The target is a glyoxalase-like domain-containing protein from unclassified Chloroflexota.

Target sequence: MSLKLSSIVLDCHDPQKLSEFWSAAIGYNVTGVFNQYVVLNDPSRQGPALILQGVAEPRTGKNRMHWDWLAPSAEEQQAEIARLEELGATRVSELHEMGIQWCVMQDPEGNEFCVAAH

Starting antibody Fv, with its heavy chain (HC) and light chain (LC) each numbered sequentially: VH: EVQLVESGAEVKKPGASVKVSCKASGYSSSFHTFHWVRQAPGQRLEWMGWITSNGRMLKYSQKFQDRVTITRDTSASTAYMELSSLRSEDTAIYYCARVQEVSEDDWPGYYYSFLQYWGQGTLVTVSS VL: QSALTQPASVSGSPGQSITISCTGTSSDVGNNYDVSWFQQHPGKAPKLMLYDDSKRPSGVSSRFSGSKSGNTASLTISGLQAEDEADYYCSSLTNTLQRVFGGGTKLTVL

Co-folded model of the target and the binder:
């Protein structure tokens, strides 16, 4: 028996506002609001829940963990990045390694994530 | 069993304010999000806003945001809705409702949140 | 305009099945939003009949079922009974964290 991934918790300043970005970015549903939490579920039931947790502590530097999100195709990667910028993400840098194109982005609160394409 | 008991009916004049209370009792009365929903005679349900039980987050309907204030008792057993600058069209039954949450125990985690519990409704009559 | 559209009324005879539709009219509703259904008898508070499109809370008859396809959720009542005569509302929590209700459907049992 071993632990199973159930959900990912992202600490944030404004979980209501940040949920608007992440629900639109990855197609998750907002399914609950509880105290300092906004809960987003994957309607396809393939990925873990995303829980946005309001915290008082400010973000101070690069996150020690970030998500890699896969674009639908290499051809669609730049369109997805542009879409995410329209939603409030910021492009930070690009990496080309192992035949994979990564774009490092920040969400509206500055949390890093990547959009990858093969 | 959770029970929501709202304050009694009110008669108000135009321009006044009304404050309706909603006290939750029973097993999990202290820890859930409350919604306020009103219904004018013969009309549809209208959502007014929600507040979390610890009061850290709230949201108002755009229609009511300039006149509604939703608050809670720090004990987390009672929520309040205050509507100011009353007009005759504010004559309605005002309901509180409490969210129930469940999670699936299968992988991956999936959380459900739904309005299981409703108060009996508070009739507010605004007459000139 | 309302975010959730329902027919104003539906009718059926005892023993029949009827279906009430609920269609999203904005990008905040549809496949990405969990739909709840409420029954309301005259003078009574709404009662939750379904959540998450199709799940029944404890104590709700299996005659009530739900489904969703595209931007349309459906409530189906089988084995229609006189006490099913009521108003029915669909509802969802939008991605801007607002609760929306449909306009309601009056069910008449003839």
């Amino acid at each position: 028996m071993s632990l199973k991934l159930s959900s990912i918790v992202l600490d944030c300043h404004d979980p209501q506002k940040l949920s608007e970005f992440w629900s639109a970015a990855i197609g998750y549903n907002v399914t609950g609001v509880f105290n300092q939490y906004v809960v987003l579920n994957d309607p396809s039931r393939q990925g873990p829940a995303l829980i946005l947790q309001g915290v008082a502590e400010p973000r101070t530097g690069k996150n020690r963990m970030h998500w890699d999100w896969l674009a639908p195709s290499a051809e669609e990667q730049q369109a997805e990045i542009a879409r995410l910028e329209e939603l409030g993400a910021t492009r930070v840098s690009e990496l080309h390694e192992m035949g994979i194109q990564w774009c490092v982005m920040q969400d509206p609160e500055g949390n890093e994530f990547c959009v990858a394409a093969h | 069993e959770v029970q929501l008991v709202e304050s009694g009916a009110e008669v108000k004049k135009p321009g006044a304010s009304v404050k309706v209370s909603c006290k939750a009792s029973g097993y999990s009365s202290s820890f859930h999000t409350f919604h306020w929903v009103r219904q004018a005679p013969g009309q549809r349900l209208e959502w007014m806003g929600w507040i979390t039980s610890n009061g850290r987050m709230l949201k108002y309907s755009q229609k009511f945001q300039d006149r509604v204030t939703i608050t809670r008792d720090t004990s987390a057993s009672t929520a309040y809705m205050e509507l100011s600058s009353l007009r005759s069209e504010d004559t309605a039954i005002y309901y509180c409702a409490r969210v129930q949450e469940v999670s699936e125990d299968d992988w991956p985690g999936y959380y459900y949140s739904f309005l299981q519990y409703w108060g009996q409704g508070t009739l507010v009559t605004v007459s000139s | 305009q309302s975010a959730l559209t329902q027919p104003a009324s539906v009718s059926g005879s005892p023993g029949q099945s009827i279906t009430i539709s609920c269609t999203g009219t904005s990008s905040d509703v549809g496949n990405n939003y969990d739909v709840s259904w409420f029954q309301q008898h005259p003078g009574k508070a709404p009662k939750l009949m379904l959540y998450d499109d199709s799940k029944r809370p404890s104590g709700v008859s299996s005659r009530f079922s739900g489904s969703k396809s595209g931007n349309t959720a459906s409530l189906t009542i089988s084995g229609l009974q006189a006490e099913d005569e009521a108003d029915y509302y669909c509802s969802s929590l939008t991605n801007t964290l607002q609760r929306v209700f449909g306009g309601g459907t009056k069910l008449t049992v003839l």

The structures and binding effects described here may be plausible, but all are computed rather than measured.

## Step 1: HC S113A

HC S113, in CDR-H3, only grazes target T31 and G32. What happens when HC S113A removes its hydroxyl?

Result: Predicted binding is essentially unchanged, so the starting design remains the current lead. The alanine makes a backbone-to-backbone hydrogen bond with target T31, and the hydroxyl appears dispensable.

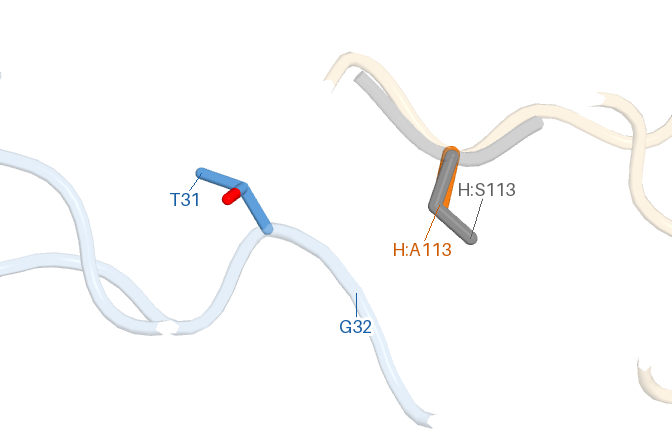
HC S113A beside target T31 and G32, with the old side chain gray, the new one orange and target residues blue. Throughout, dashed lines are the polar contacts of just the one model drawn; a bond that most other predictions lack is treated as absent in the text.

## Step 2: LC Y33S

LC Y33, in CDR-L1, lightly brushes target N29. Does losing its ring through LC Y33S matter?

Result: The prediction stays about level, and the mutation is not kept. Serine makes no lasting contact with the target, which suggests the ring contributes little.

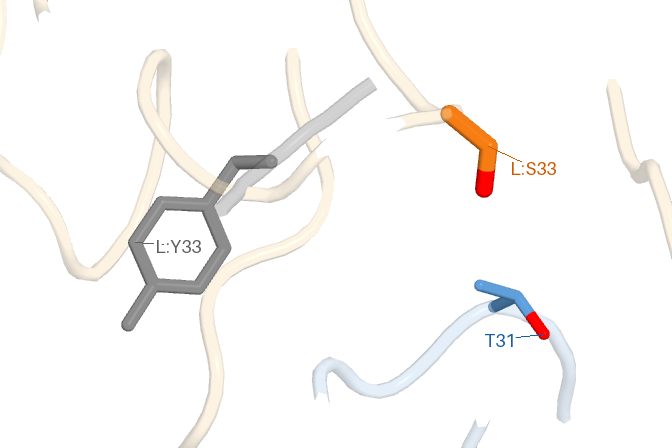
LC Y33S near target T31, with the old binder overlaid on the new pose.

## Step 3: HC F31M and S113I

HC F31, in CDR-H1, just reaches target F34, while HC S113 skims target T31 and G32. How do HC F31M and S113I fare together?

Result: Predicted binding is stronger, and this design becomes the current lead. Isoleucine settles against target T31 and G32, while methionine only brushes target F34 and N35. HC Y112 gains contact with target F34, although some other CDR-H3 contacts go. Isoleucine plausibly fills space that serine and alanine leave open, but the credit belongs to the pair.

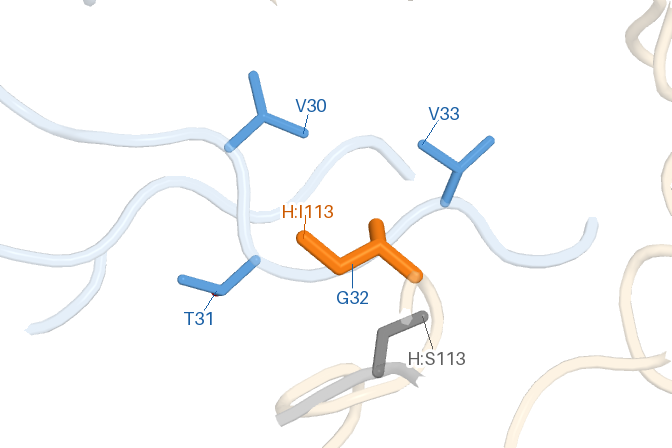
HC S113I with target V30, T31, G32 and V33.

## Step 4: HC T33Q and M57L

HC T33 hydrogen-bonds to the backbone of target V33, and HC M57, in CDR-H2, lies against target P15, Q36, Y37 and V38. What follows from HC T33Q with M57L?

Result: The pair is expected to reduce affinity and is dropped. Glutamine keeps the hydrogen bond, but leucine meets target P15, N35 and Q36, leaving Y37 and V38. HC Y112 loses target F34, and LC D52 loses its salt bridge to target R45. Branched leucine may lack methionine's reach, though either mutation could be responsible.

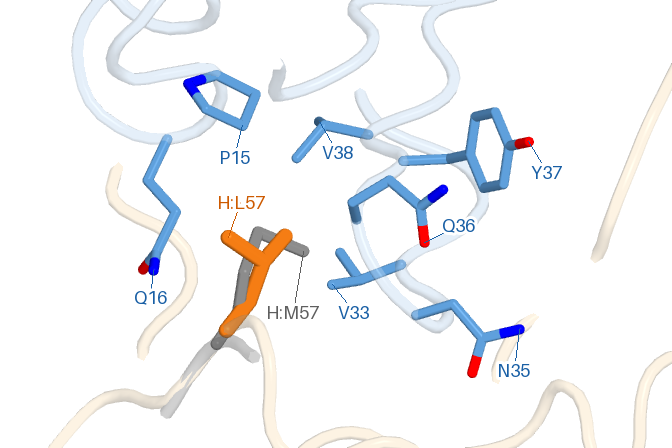
HC M57L among target P15, Q16 and N35 to V38.

## Step 5: HC S30T and T33Q

HC S30 has no persistent target contact, whereas HC T33 bonds to the backbone of target V33. What if both grow, through HC S30T and T33Q?

Result: This design comes out behind in the prediction, and the current lead stands. The new threonine grazes target N35, and glutamine loses the bond to target V33. HC Y111 replaces HC Y112 against target F34. Glutamine may be too long for this spot, although its effect is not isolated.

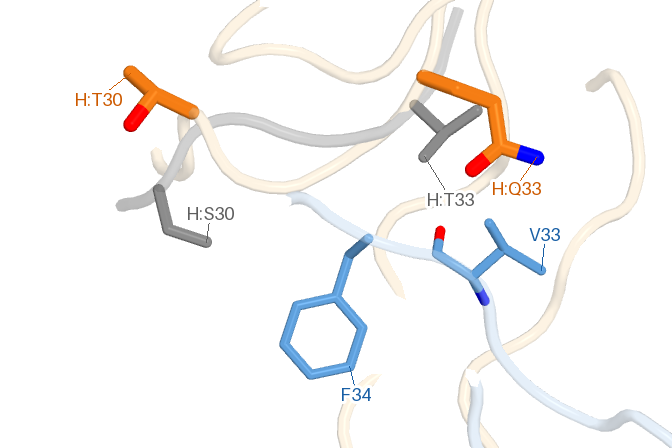
HC T33Q and S30T with target V33 and F34.

## Step 6: HC T33Q and LC N32R

LC N32 hydrogen-bonds through its backbone to target N29, and HC T33 holds the backbone of target V33. Where does combining HC T33Q with LC N32R lead?

Result: Predicted binding is much weaker, so neither is kept. Glutamine retains the bond and rests against target V33. Arginine lies along target N29 and trades the original hydrogen bond for one to the backbone of target V30, while HC W107 leaves target S6. These modest changes do not explain so large a drop.

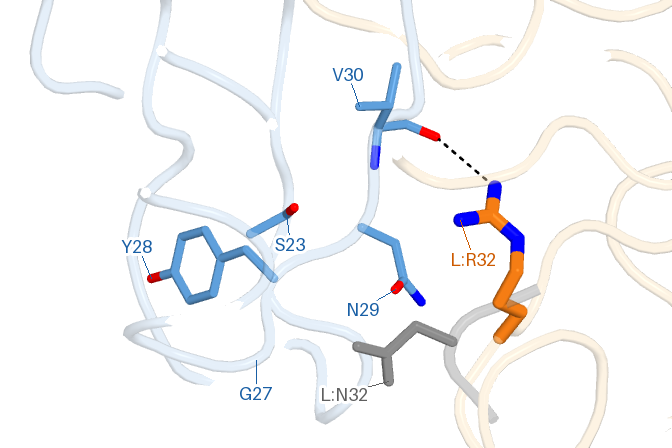
LC N32R with target S23 and G27 to V30.

## Step 7: HC Y110G

HC Y110, in CDR-H3, sits against target T31 and N41 and hydrogen-bonds to target R45. What does removing the whole side chain with HC Y110G do?

Result: The mutation is predicted to strengthen binding and joins the current lead. Glycine only skims target T31 and N41, and HC W107 loses target S6, so the contacts do not account for the gain. Perhaps a smaller, more flexible residue lets the loop settle with less strain.

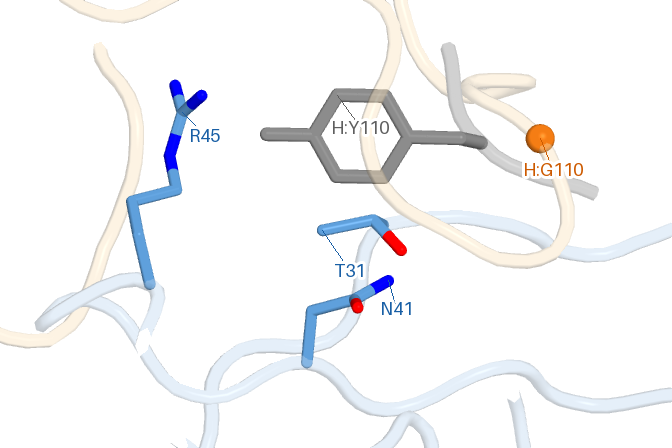
HC Y110G with target T31, N41 and R45.

## Step 8: HC R56S and LC L93F

HC R56 leans on target Q36, and LC L93, in CDR-L3, scarcely reaches target V30 and V33. How does the design respond to HC R56S with LC L93F?

Result: The combination is expected to enhance affinity, and both mutations carry forward. Serine hydrogen-bonds to the backbone of target N35, phenylalanine presses against both valines, and HC K59 gains a salt bridge to target E20. Better covering of the nonpolar valines may help, as may the new polar contacts.

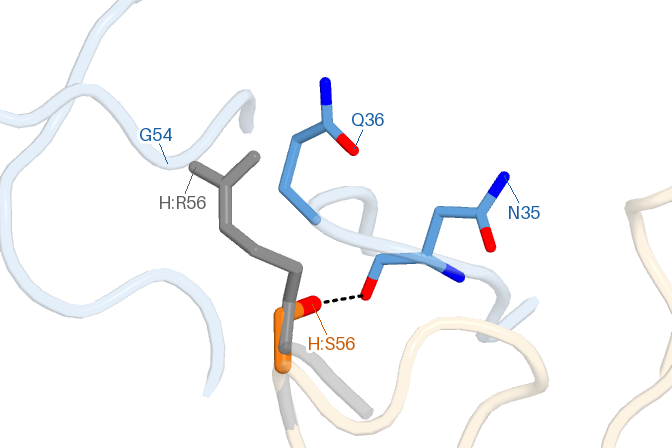
HC R56S with target N35, Q36 and G54.

## Step 9: HC G109A and LC D52R

HC G109 lightly contacts target S7, V39, A49 and I51, while LC D52, in CDR-L2, now just brushes target R45. What comes of HC G109A plus the charge reversal LC D52R?

Result: Predicted binding is about the same, and the current lead stays. Alanine's contacts remain light, and arginine puts a positive charge near target R45. LC N95 gains contact with target N29, LC K55 is no longer near the like-charged target R45, and the HC K59 salt bridge disappears. Gains and losses may cancel.

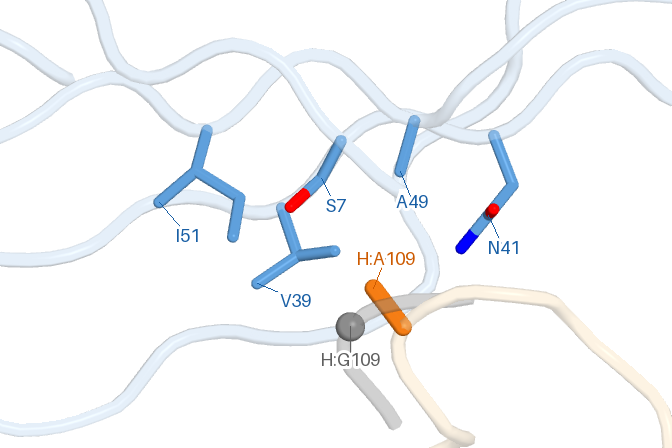
HC G109A with target S7, V39, N41, A49 and I51.

## Step 10: HC P108A, HC G109A and LC N95A

The HC P108 backbone bonds to target N41, and HC G109 grazes the patch around target V39. LC N95 rests on target S23 and bonds to the backbones of target Y28 and V30. What if all three become alanine?

Result: The trio is predicted to weaken binding and is set aside. HC A108 keeps its backbone bond, HC A109 brushes target N41 and R45, and nearby loop contacts rearrange. LC A95 cannot make asparagine's side-chain hydrogen bonds, a likely cost, though the loop mutations may contribute.

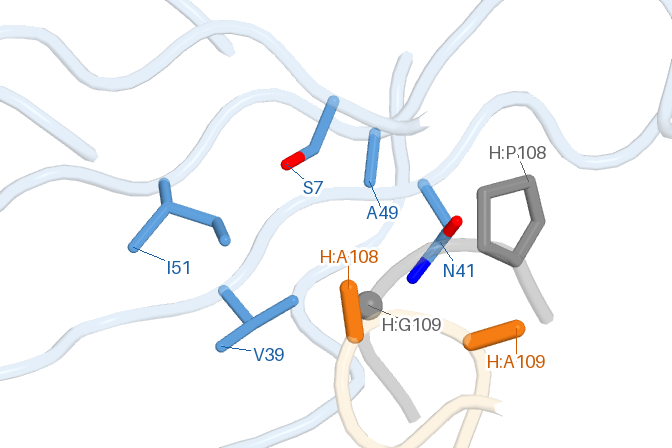
HC P108A and G109A near target S7, V39, N41, A49 and I51, with the old binder overlaid on the new pose.

## Step 11: HC S53A, LC D52Q and LC T94F

HC S53 hydrogen-bonds to target N35, while LC D52 and LC T94 graze target R45 and V30, respectively. How do HC S53A, LC D52Q and LC T94F work out?

Result: The design comes out ahead in the prediction and becomes the current lead. Alanine gives up the hydrogen bond, glutamine only brushes target R45, and phenylalanine finds no stable target contact. Other contacts also vanish, including the HC K59 salt bridge, so the interface offers no clear explanation.

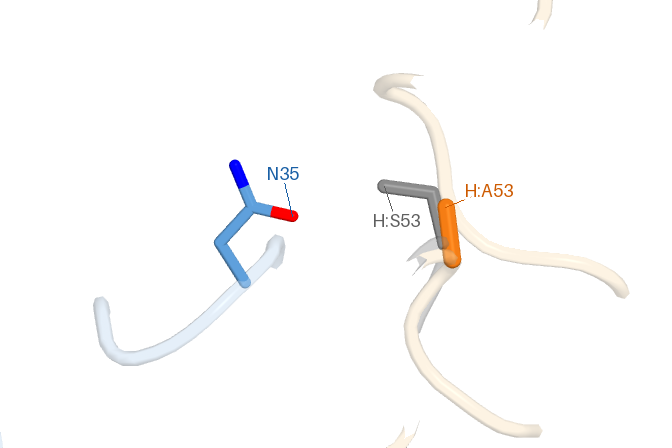
HC S53A beside target N35.

## Step 12: HC T52Y and K59H

In CDR-H2, HC T52 nestles against target F34 and N35, and HC K59 now lightly meets target Q16 and E20. What is the effect of HC T52Y with K59H?

Result: The pair comes out far behind in the prediction and is discarded. No reliable bound arrangement emerges, so the new contacts are unknown. Tyrosine may be too bulky for threonine's place, but that is conjecture.

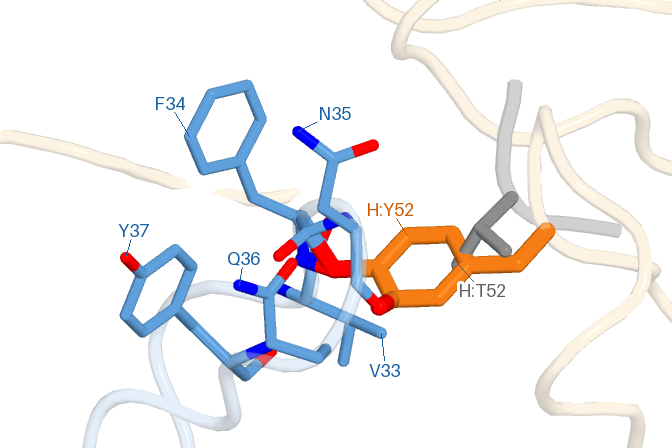
HC T52Y with target V33 to Y37.

## Step 13: HC S56G, HC G109T and LC Y33H

HC S56 bonds to the backbone of target N35. HC G109 skims target S7, V39 and I51, as LC Y33 does target N29. What do HC S56G, HC G109T and LC Y33H bring?

Result: Together they are expected to reduce affinity, and none is retained. Histidine gains a hydrogen bond to target N29, but glycine loses its hold on the target and threonine only grazes target N41. HC W107 shifts from target N41, D42 and P43 to F34. The lost serine bond or the rearranged loop may outweigh the gains.

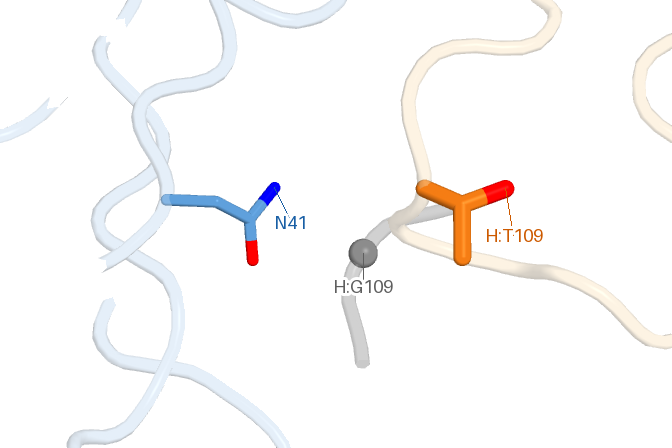
HC G109T near target N41, with the old binder overlaid on the new pose.

## Step 14: HC T33S and Y112E

HC T33 bonds to the backbone of target V33. HC Y112 pairs backbone to backbone with target T31 and lies against target F34. How do HC T33S and Y112E compare?

Result: Predicted binding is weaker, leaving the current lead in place. Both new residues keep those contacts, so the cause is not evident. Charged glutamate may suit the nonpolar ring of target F34 less well, or threonine's methyl group may matter.

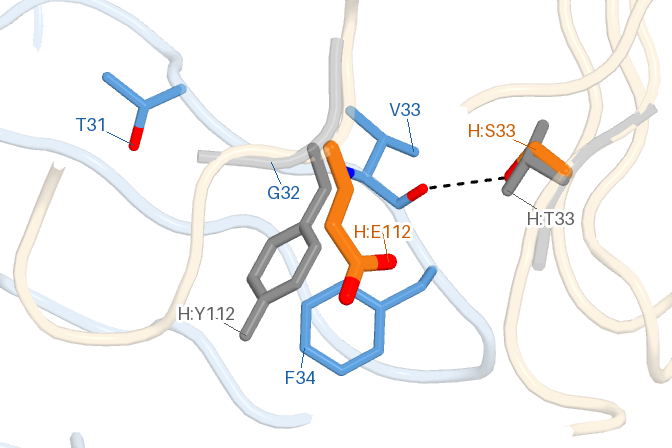
HC Y112E and T33S with target T31 to F34.

## Step 15: HC M57L, W107L and G110Y

HC M57 spans target P15, Q16 and Q36 to V38, and HC W107 covers target N41, D42, P43 and R45. The HC G110 backbone bonds to target T31. What happens with HC M57L, W107L and the reversal G110Y?

Result: These mutations are predicted to weaken binding and are not adopted. Tyrosine makes broad contact with target N41, D42, R45, P48 and A49, and adds hydrogen bonds. However, HC L57 misses target Y37 and V38, HC L107 keeps only target R45, and HC positions 110 to 112 lose their grip on target T31 and F34. That strand may matter more than tyrosine's new contacts, and the outcome agrees with step 7's preference for glycine.

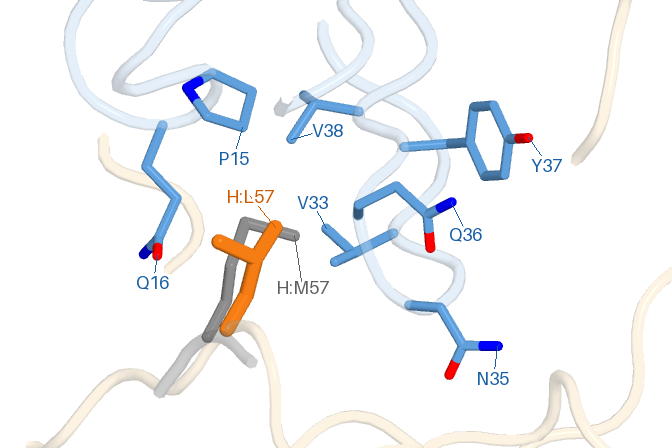
HC M57L with target P15, Q16, V33 and N35 to V38.

## Step 16: LC N95S

LC N95 fits against target S23 and N29, hydrogen-bonding to the latter and to the backbones of target Y28 and V30. What does LC N95S, a swap to another small polar residue, do?

Result: This single mutation is expected to reduce affinity sharply and is rejected. Serine loses those bonds and only brushes target S19, E20, S23 and V30, while HC G110 loses its bond to target T31. A short hydroxyl probably cannot match the reach and bonding geometry of asparagine's amide.

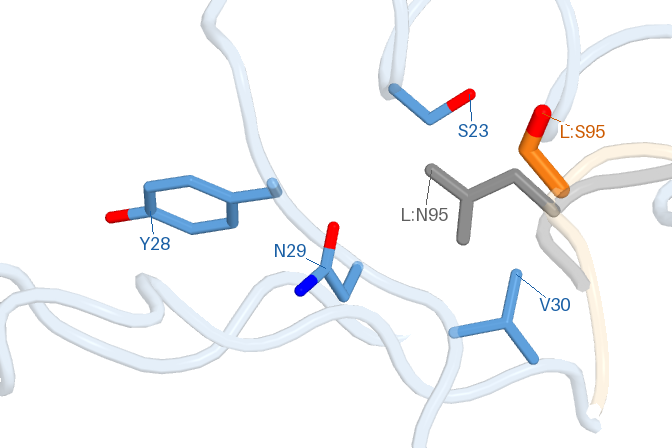
LC N95S with target S23, Y28, N29 and V30.

## The final design

The best design comes from step 11, and its predicted binding is much stronger than the starting design's, with a confidently modelled interface. It carries HC F31M, S53A, R56S, Y110G and S113I, plus LC D52Q, L93F and T94F.

Final sequence: VH: EVQLVESGAEVKKPGASVKVSCKASGYSSSMHTFHWVRQAPGQRLEWMGWITANGSMLKYSQKFQDRVTITRDTSASTAYMELSSLRSEDTAIYYCARVQEVSEDDWPGGYYIFLQYWGQGTLVTVSS VL: QSALTQPASVSGSPGQSITISCTGTSSDVGNNYDVSWFQQHPGKAPKLMLYQDSKRPSGVSSRFSGSKSGNTASLTISGLQAEDEADYYCSSFFNTLQRVFGGGTKLTVL

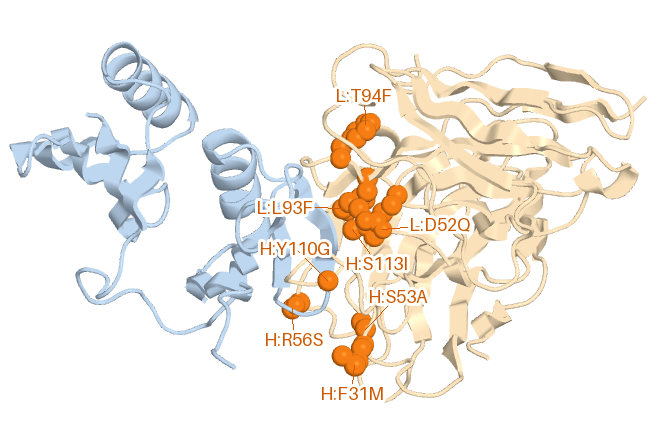
The final complex, with the target pale blue, the binder pale orange and side chains that differ from the start as orange spheres.

## What this target wants

The predictions favor a binder that follows target Y28 to N35 and hydrogen-bonds to its backbone. Asparagine at LC 95 is the clearest preference. HC T33 and HC S56 add bonds from small polar side chains, while HC G110 and HC Y112 use their own backbones. Glycine at HC 110 is the only gain traced to a single mutation.

Around these bonds, the favored designs place largely nonpolar side chains: LC F93 on target V30 and V33, HC I113 on target T31 and G32, HC Y112 on target F34, and the long HC M57 reaching target Y37 and V38. HC W107 covers the target loop around P43. Support for these comes from combined mutations, so each is less certain. HC W50 and LC L97 both contact target Q16 but remain untested.

The predictions argue against shortening LC N95 or restoring tyrosine at HC 110. More tentatively, they disfavor replacing HC T33, a bulky ring at HC 52, leucine at HC 57 and negative charge at HC 112. Charge pairing between LC 52 and target R45, or HC 59 and target E20, appears optional.